Client: What surface of the target does this minibinder cover?

Consultant: It covers a patch of helices and loops on 3-dehydroquinate dehydratase from Leptothrix cholodnii, where aromatic rings lie among histidines and charged side chains. Every structure and effect here is a computer prediction, with nothing measured in a lab.

Client: The target sequence is: MNILVLNGINLNMFGKRDPKQYGTITLAQIDEQLDALGAELGATVQHFQSNHEGEMAERIHQAHVDNVDAVLINAGAWTHYSYGIRDALAILKCPIVEVHMSNIHAREPFRHHSVIAEIARGQIAGFGVDSYLMGLRAAVNLVNAAKAG

The starting binder, 89 residues long, is: GKLSEKQVEEIVNEAFIDILKMRKVIGKVVSDLQSGKDKAAEKIMMDYIEKKMKKKGVSVEANKAMAKKLAKKYLKGFKDELLFGDGAQ

Predicted starting complex, target first:
Amino acid sequence: MNILVLNGINLNMFGKRDPKQYGTITLAQIDEQLDALGAELGATVQHFQSNHEGEMAERIHQAHVDNVDAVLINAGAWTHYSYGIRDALAILKCPIVEVHMSNIHAREPFRHHSVIAEIARGQIAGFGVDSYLMGLRAAVNLVNAAKAG
Amino acid sequence: GKLSEKQVEEIVNEAFIDILKMRKVIGKVVSDLQSGKDKAAEKIMMDYIEKKMKKKGVSVEANKAMAKKLAKKYLKGFKDELLFGDGAQ
Repeated sequence: MNILVLNGINLNMFGKRDPKQYGTITLAQIDEQLDALGAELGATVQHFQSNHEGEMAERIHQAHVDNVDAVLINAGAWTHYSYGIRDALAILKCPIVEVHMSNIHAREPFRHHSVIAEIARGQIAGFGVDSYLMGLRAAVNLVNAAKAG
Repeated sequence: GKLSEKQVEEIVNEAFIDILKMRKVIGKVVSDLQSGKDKAAEKIMMDYIEKKMKKKGVSVEANKAMAKKLAKKYLKGFKDELLFGDGAQ
């Protein structure tokens, strides 16, 4: 099965900020851990990050054309306001799992609102890298459940 | 009458959530913040806060100063997320 992991605006800066406040994990290290878990679960994991909404929308369009089996997305700040990304994701017929490293509900009230949440199959937030890893397990389980039914 | 800071903050939060759910309005707020037009974004937010106060029967005049302070704080936090957010906070 093919799982696509999408990382939105500014997420290329993981591990490149103050480590006391943001930790030290990089996006490359997250992707490496997802690849390793994917291999364990029998999933091919593809990764894409962009700071440009148009590039992200086009990547999502290609995922639809390619019939990817599921999508994991951490949209970064786009989570809170980008109806363009939300509408692109809504084209997909596969499961969408929304992930966040932080607990967005323990922070400013504007962060509580996700424009993606209403079209996502589920949301995992607040576990750092484990949000991605648990999201991948959830995506694989959803794909396998659909095949069994 | 004059509300507590916590009570005003609840109204400010509700107004901001209303803005986030409105495609055209949030698009304008984001554009204003990203282009350094912070006062324009604040004016939009204050308009929604004042509408919310009127619907709740709360005096705008008595609470406007506290609402403006909180609106500036929330817009600064949101602007920081737009420019520097990483999901790690």

Each design mutates the best binder so far, the template. What does N13E, in the binder's first helix, do?

Consultant: It scores level with the template. Asn13 rests against the target's Pro109 and glutamate does the same, so the added charge seems to find no use.

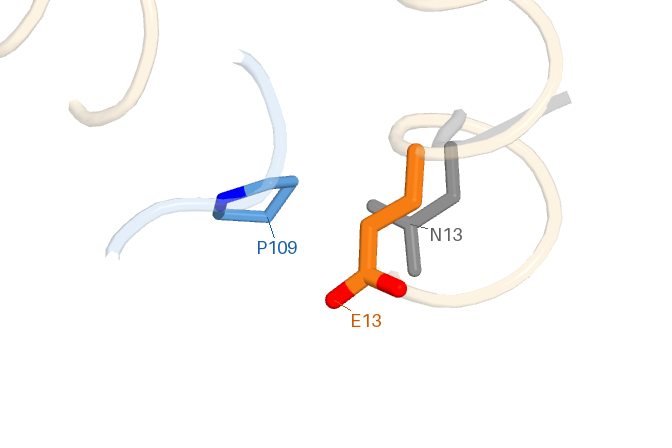
N13E beside the target's Pro109, with the old side chain gray, the new one orange and target residues blue. Only one of the repeated predictions is pictured each time, with dashes for its possible hydrogen bonds; the text follows the consensus of the predictions, so the two can differ.

Client: And D86E, in the binder's tail?

Consultant: There is no real change in silico. Asp86 leans on the target's Tyr22, whereas glutamate hydrogen-bonds to it and makes a backbone hydrogen bond with the target's Arg17. The binder's Ala88 loses touch with Tyr22, which may offset that.

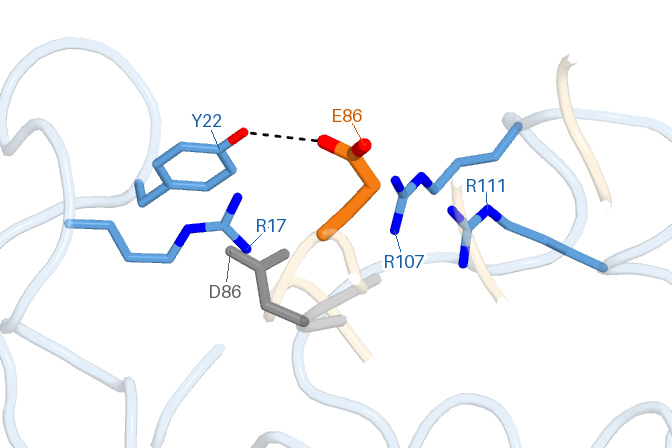
D86E with the target's Arg17, Tyr22, Arg107 and Arg111, the old binder laid onto the new pose.

Client: What about I17L, in helix 1?

Consultant: The score calls it a tie. Either isomer only grazes the target's Pro109 and His113, so its shape probably matters little.

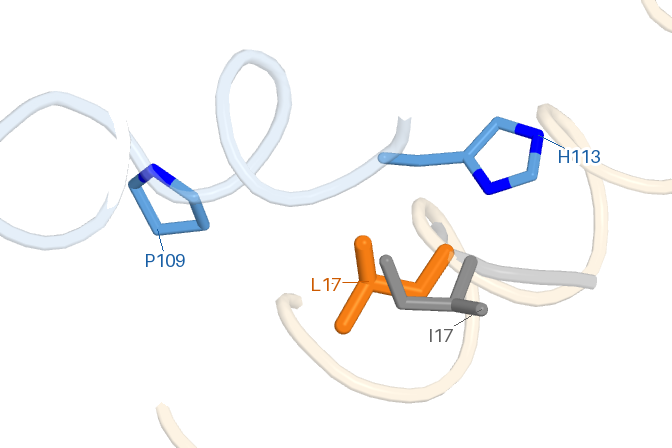
I17L near the target's Pro109 and His113.

Client: How does V30L, in helix 2, fare?

Consultant: It underperforms in silico. Val30 sits against the target's Tyr81, and the leucine variant cannot be placed with confidence. The space may be too tight for a longer side chain, but that is a guess.

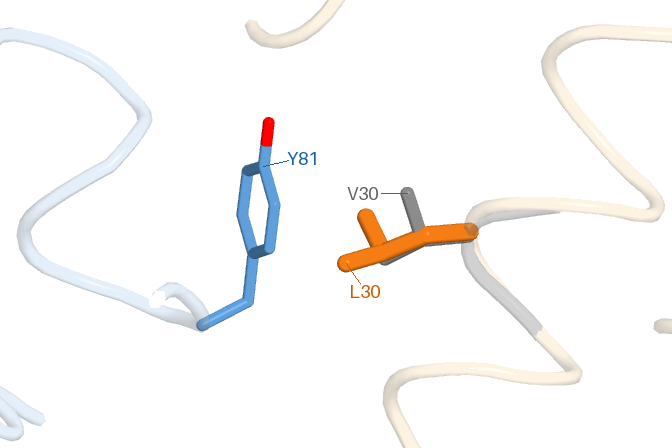
V30L by the target's Tyr81, the variant laid onto the earlier design's pose.

Client: What comes of L20Q, in helix 1?

Consultant: A large predicted gain, and it becomes the template. Leu20 lies against the target's Phe110 and His113, with a backbone hydrogen bond to Tyr83. Glutamine keeps the His113 and Tyr83 contacts and adds hydrogen bonds to the backbone of the target's His80 and Phe110. Its amide probably satisfies polar groups that leucine can only cover. The binder's Ile26 also reaches the target's Tyr81, and the binder's Tyr74 now touches Phe110 and hydrogen-bonds to its backbone.

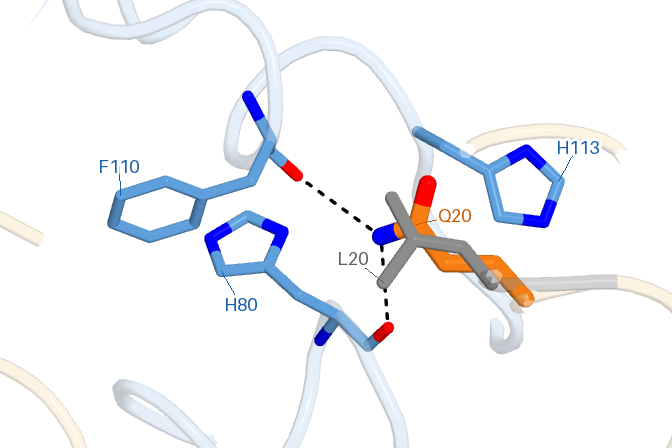
L20Q among the target's His80, Phe110 and His113.

Client: Does Y74W, in helix 4, change anything?

Consultant: It comes out even by the score. Tryptophan stays on the target's Pro109 but gives up tyrosine's contacts with Phe110, hydrogen bond included, so these appear dispensable here.

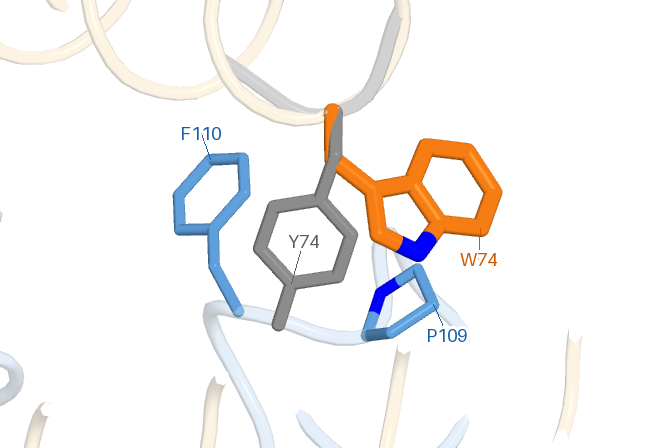
Y74W with the target's Pro109 and Phe110.

Client: And I26M, in helix 2?

Consultant: That scores below the template. Ile26 touches both Tyr81 and Tyr83 of the target, while methionine keeps only Tyr81. The branched, stiffer side chain seems better shaped to meet both rings.

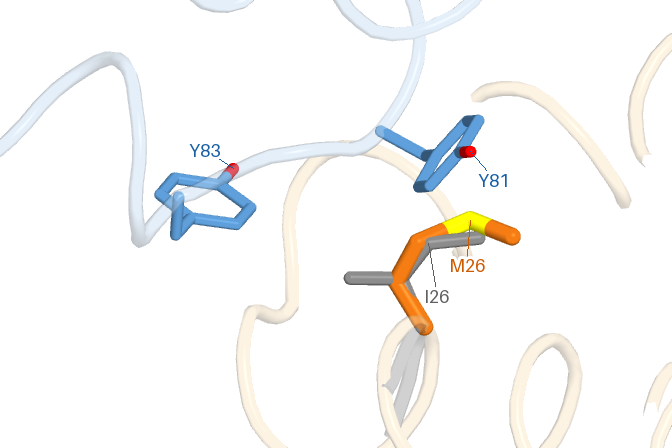
I26M with the target's Tyr81 and Tyr83.

Client: What happens with Q20R, at the binder's new glutamine?

Consultant: It is far inferior by the score. The model gives no reliable arrangement for the complex, so there are no new contacts to read. Arginine may be too bulky, or unsuitably charged, for the spot where glutamine bonds to the target's backbone.

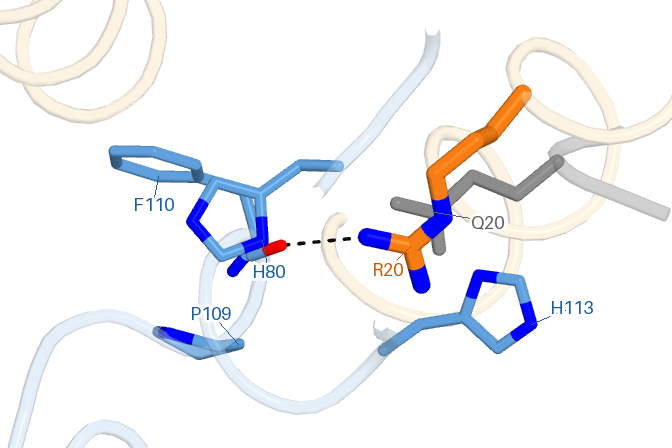
Q20R with the target's His80, Pro109, Phe110 and His113.

Client: How about N13Y, in helix 1?

Consultant: It outperforms the template in silico and takes its place. Tyrosine keeps asparagine's contact with the target's Pro109 and extends to His112, packing against it and forming a hydrogen bond. Reach and ring surface probably supply what glutamate does not. The gain comes even though the binder's Tyr74 lets go of the target's Phe110 and the binder's Phe84 loses a backbone hydrogen bond with the target's Arg17.

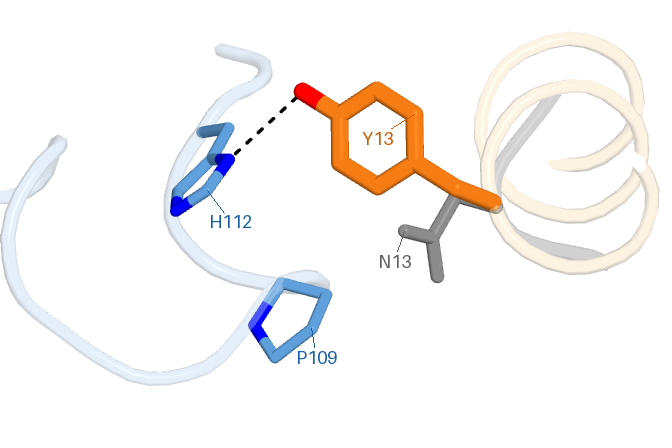
N13Y with the target's Pro109 and His112.

Client: With Tyr13 in the binder, what does Y74W do?

Consultant: This time it is a predicted loss. Both rings rest on the target's Pro109, so the contacts offer no explanation.

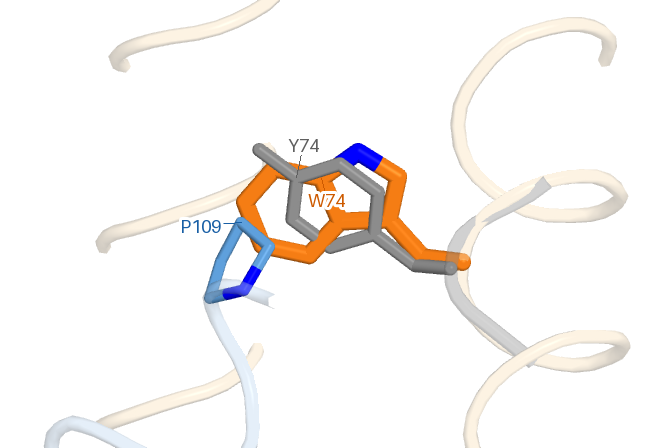
Y74W beside the target's Pro109, on the Tyr13 template.

Client: And G87E, in the tail?

Consultant: The design scores below the template. Gly87 hardly meets the target's Leu11 and Phe14, whereas glutamate presses on both and hydrogen-bonds to the target's Asn74. Putting a charge against greasy side chains, or losing glycine's flexibility, may cost more than those contacts return.

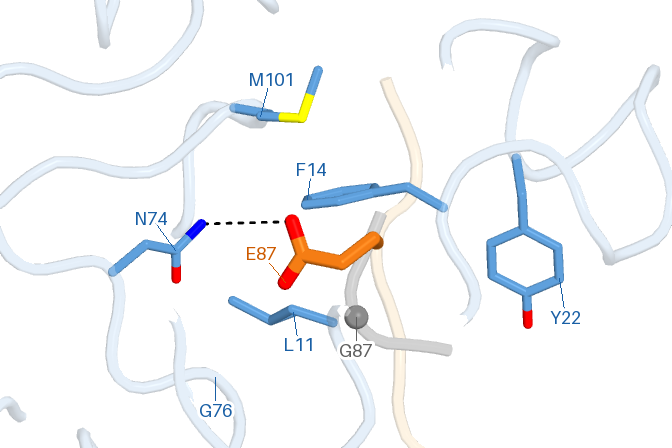
G87E with the target's Leu11, Phe14, Tyr22, Asn74, Gly76 and Met101.

Client: What is the effect of F78V, in helix 4?

Consultant: It underperforms badly in silico. Phe78 spans the target's Tyr81 and Phe110, and valine reaches only Phe110. The binder's Tyr74 regains its hydrogen bond to the Phe110 backbone, but that apparently cannot make up for removing a ring from this aromatic cluster.

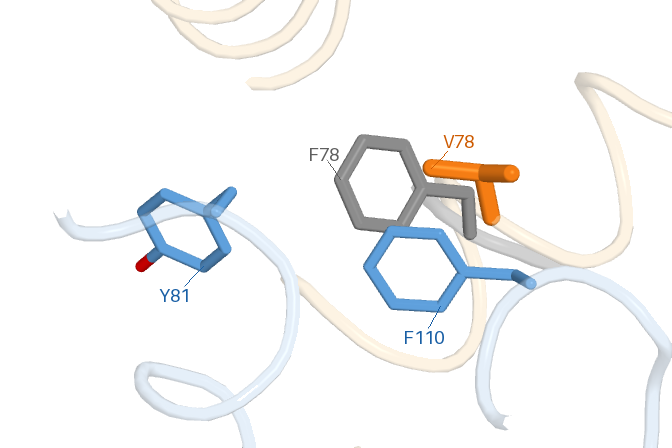
F78V with the target's Tyr81 and Phe110.

Client: And G77A, next door in the binder?

Consultant: It is superior by the score, and is carried forward as the template. Glycine scarcely reaches the target's Phe110, while alanine's methyl group settles against it. Alanine also favors a helix more than glycine does, so both packing and stability may contribute. In the tail, the binder's Gln89 gains a backbone-to-backbone hydrogen bond with the target's Ser102.

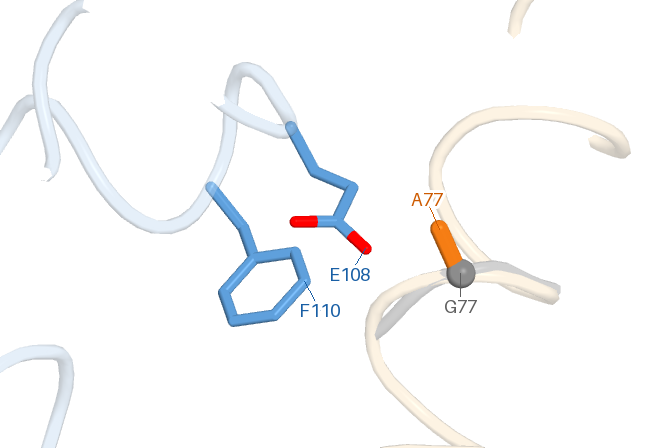
G77A with the target's Glu108 and Phe110.

Client: How does I26M do on this template?

Consultant: Again it is a predicted loss. Methionine holds the target's Tyr81 and misses Tyr83, as before. Elsewhere the binder's Glu81 packs against the target's Arg111, and the binder's Arg23 moves away from the like-charged target Arg86, but neither rescues the design.

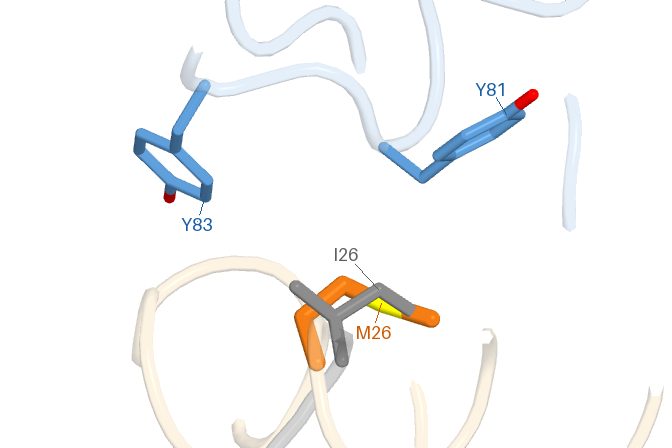
I26M with the target's Tyr81 and Tyr83, on the Ala77 template.

Client: And Y74W, with Ala77 in the binder?

Consultant: It is inferior by the score. Tryptophan still meets the target's Pro109 as tyrosine does, leaving the cause unclear. Its tie on an earlier template shows that a mutation's effect can depend on the rest of the binder.

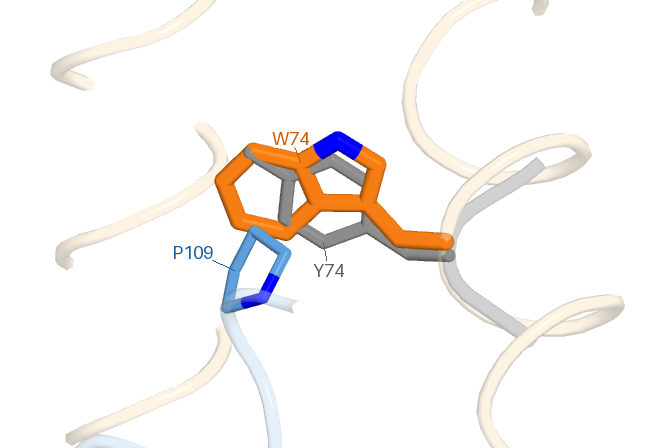
Y74W beside the target's Pro109, on the Ala77 template.

Client: What about F84L, in helix 4?

Consultant: Neither a gain nor a loss is predicted. Phenylalanine and leucine both just skim the target's Asn10 and Arg17, so the ring seems to add little. The template keeps Phe84.

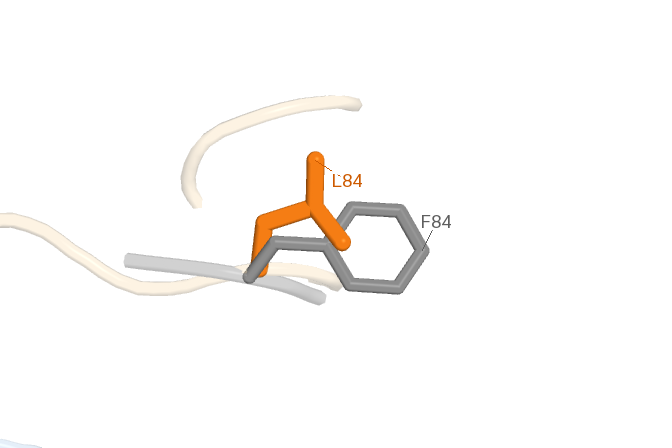
F84L, with no target residue close enough to be drawn.

Client: What does Y74A do, in the same helix?

Consultant: It underperforms in silico. Alanine loses tyrosine's hold on the target's Pro109 and finds no stable contact of its own. The binder's Tyr13 and Gln89 also lose their hydrogen bonds to the target's His112 and Ser102. Tyrosine may therefore steady the wider interface, though the tryptophan results suggest that bulk alone is not enough.

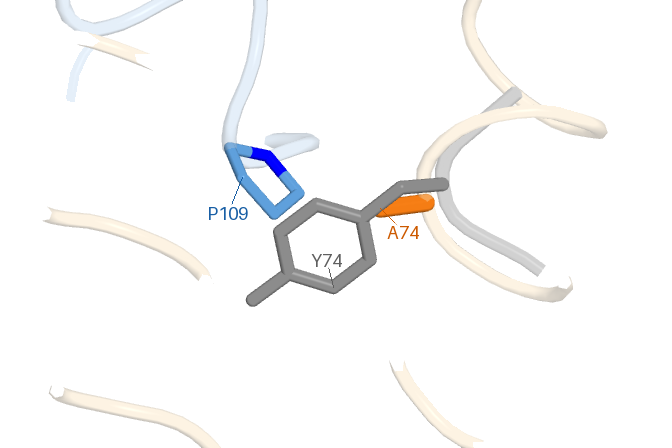
Y74A beside the target's Pro109.

Client: And R23L, in helix 2?

Consultant: That scores far below the template. Arg23 lies on the target's Tyr83 and forms a salt bridge with Asp87, despite the target's positive Arg86 nearby. Leucine keeps the packing and removes that repulsion, but forfeits the salt bridge, which is the likeliest cause. The binder's Gln89 also loses its bond to the target's Ser102.

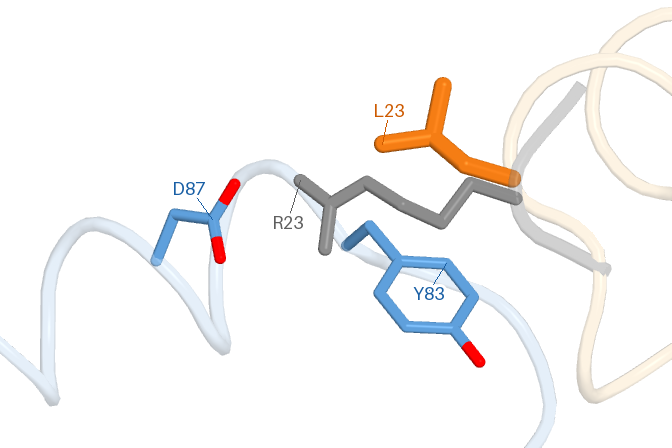
R23L with the target's Tyr83 and Asp87.

Client: How does Q20K, in helix 1, turn out?

Consultant: It brings a large predicted loss. Lysine keeps glutamine's hydrogen bonds, adds one to the backbone of the target's His113 and packs against His80, while the binder's Gln89 loses its bond to the target's Ser102. The local contacts do not account for the drop. Since arginine also fares poorly, I infer that this site tolerates a long, positive side chain badly, perhaps because the charge becomes partly buried.

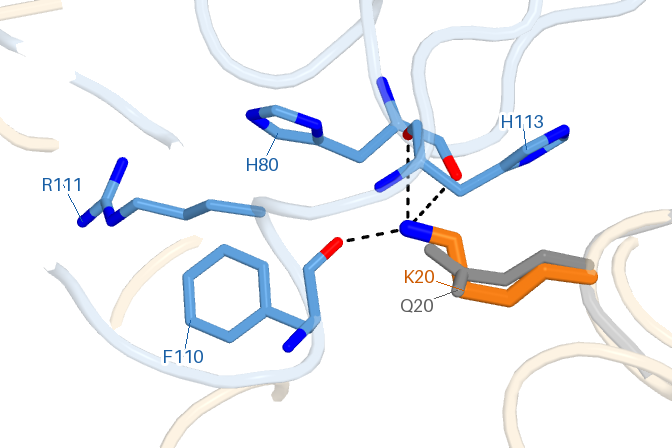
Q20K with the target's His80, Phe110, Arg111 and His113.

Client: Which design is best overall?

Consultant: The one combining L20Q, N13Y and G77A. It scores far above the starting binder, and its interface is predicted with confidence.

Its sequence is: GKLSEKQVEEIVYEAFIDIQKMRKVIGKVVSDLQSGKDKAAEKIMMDYIEKKMKKKGVSVEANKAMAKKLAKKYLKAFKDELLFGDGAQ

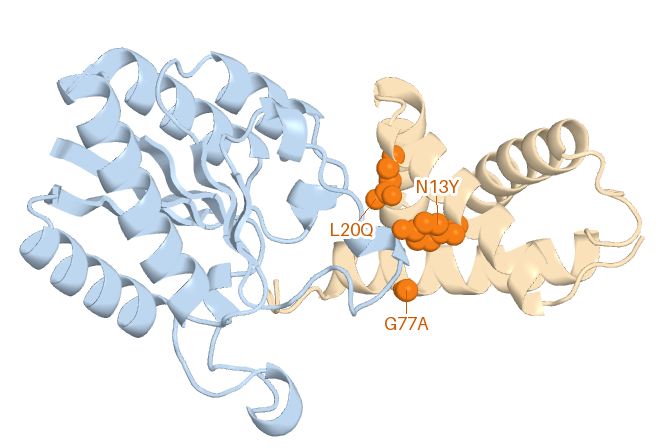
The whole final complex, with the target pale blue, the binder pale orange and side chains that differ from the start as orange spheres.

Client: So what does this target want from a binder?

Consultant: The predictions favor hydrophobic cover for its exposed rings, with well-placed polar partners among them. At binder position 20 they favor a neutral amide, glutamine, that bonds to the backbone of the target's His80 and Phe110. At 23 they favor arginine, paired with the target's Asp87.

Around the target's Tyr81, Tyr83 and Phe110, the preferred binder residues are aromatic Phe78, branched Ile26 and Val30, and small Ala77. Beside the target's Pro109, tyrosine does best at both 13 and 74, the former also reaching His112. The binder's Phe16, Leu82 and Glu81, which forms a salt bridge with the target's Arg111, also line the modelled interface, but their importance is untested. Conservative swaps at binder positions 17, 84 and 86 make little difference.

The predictions argue against a positive charge at binder position 20, losing the charge at 23, shrinking 74 or 78, tryptophan at 74, methionine at 26, leucine at 30 and glutamate at 87. Extra contacts alone do not guarantee a predicted gain, particularly when a charge comes with them.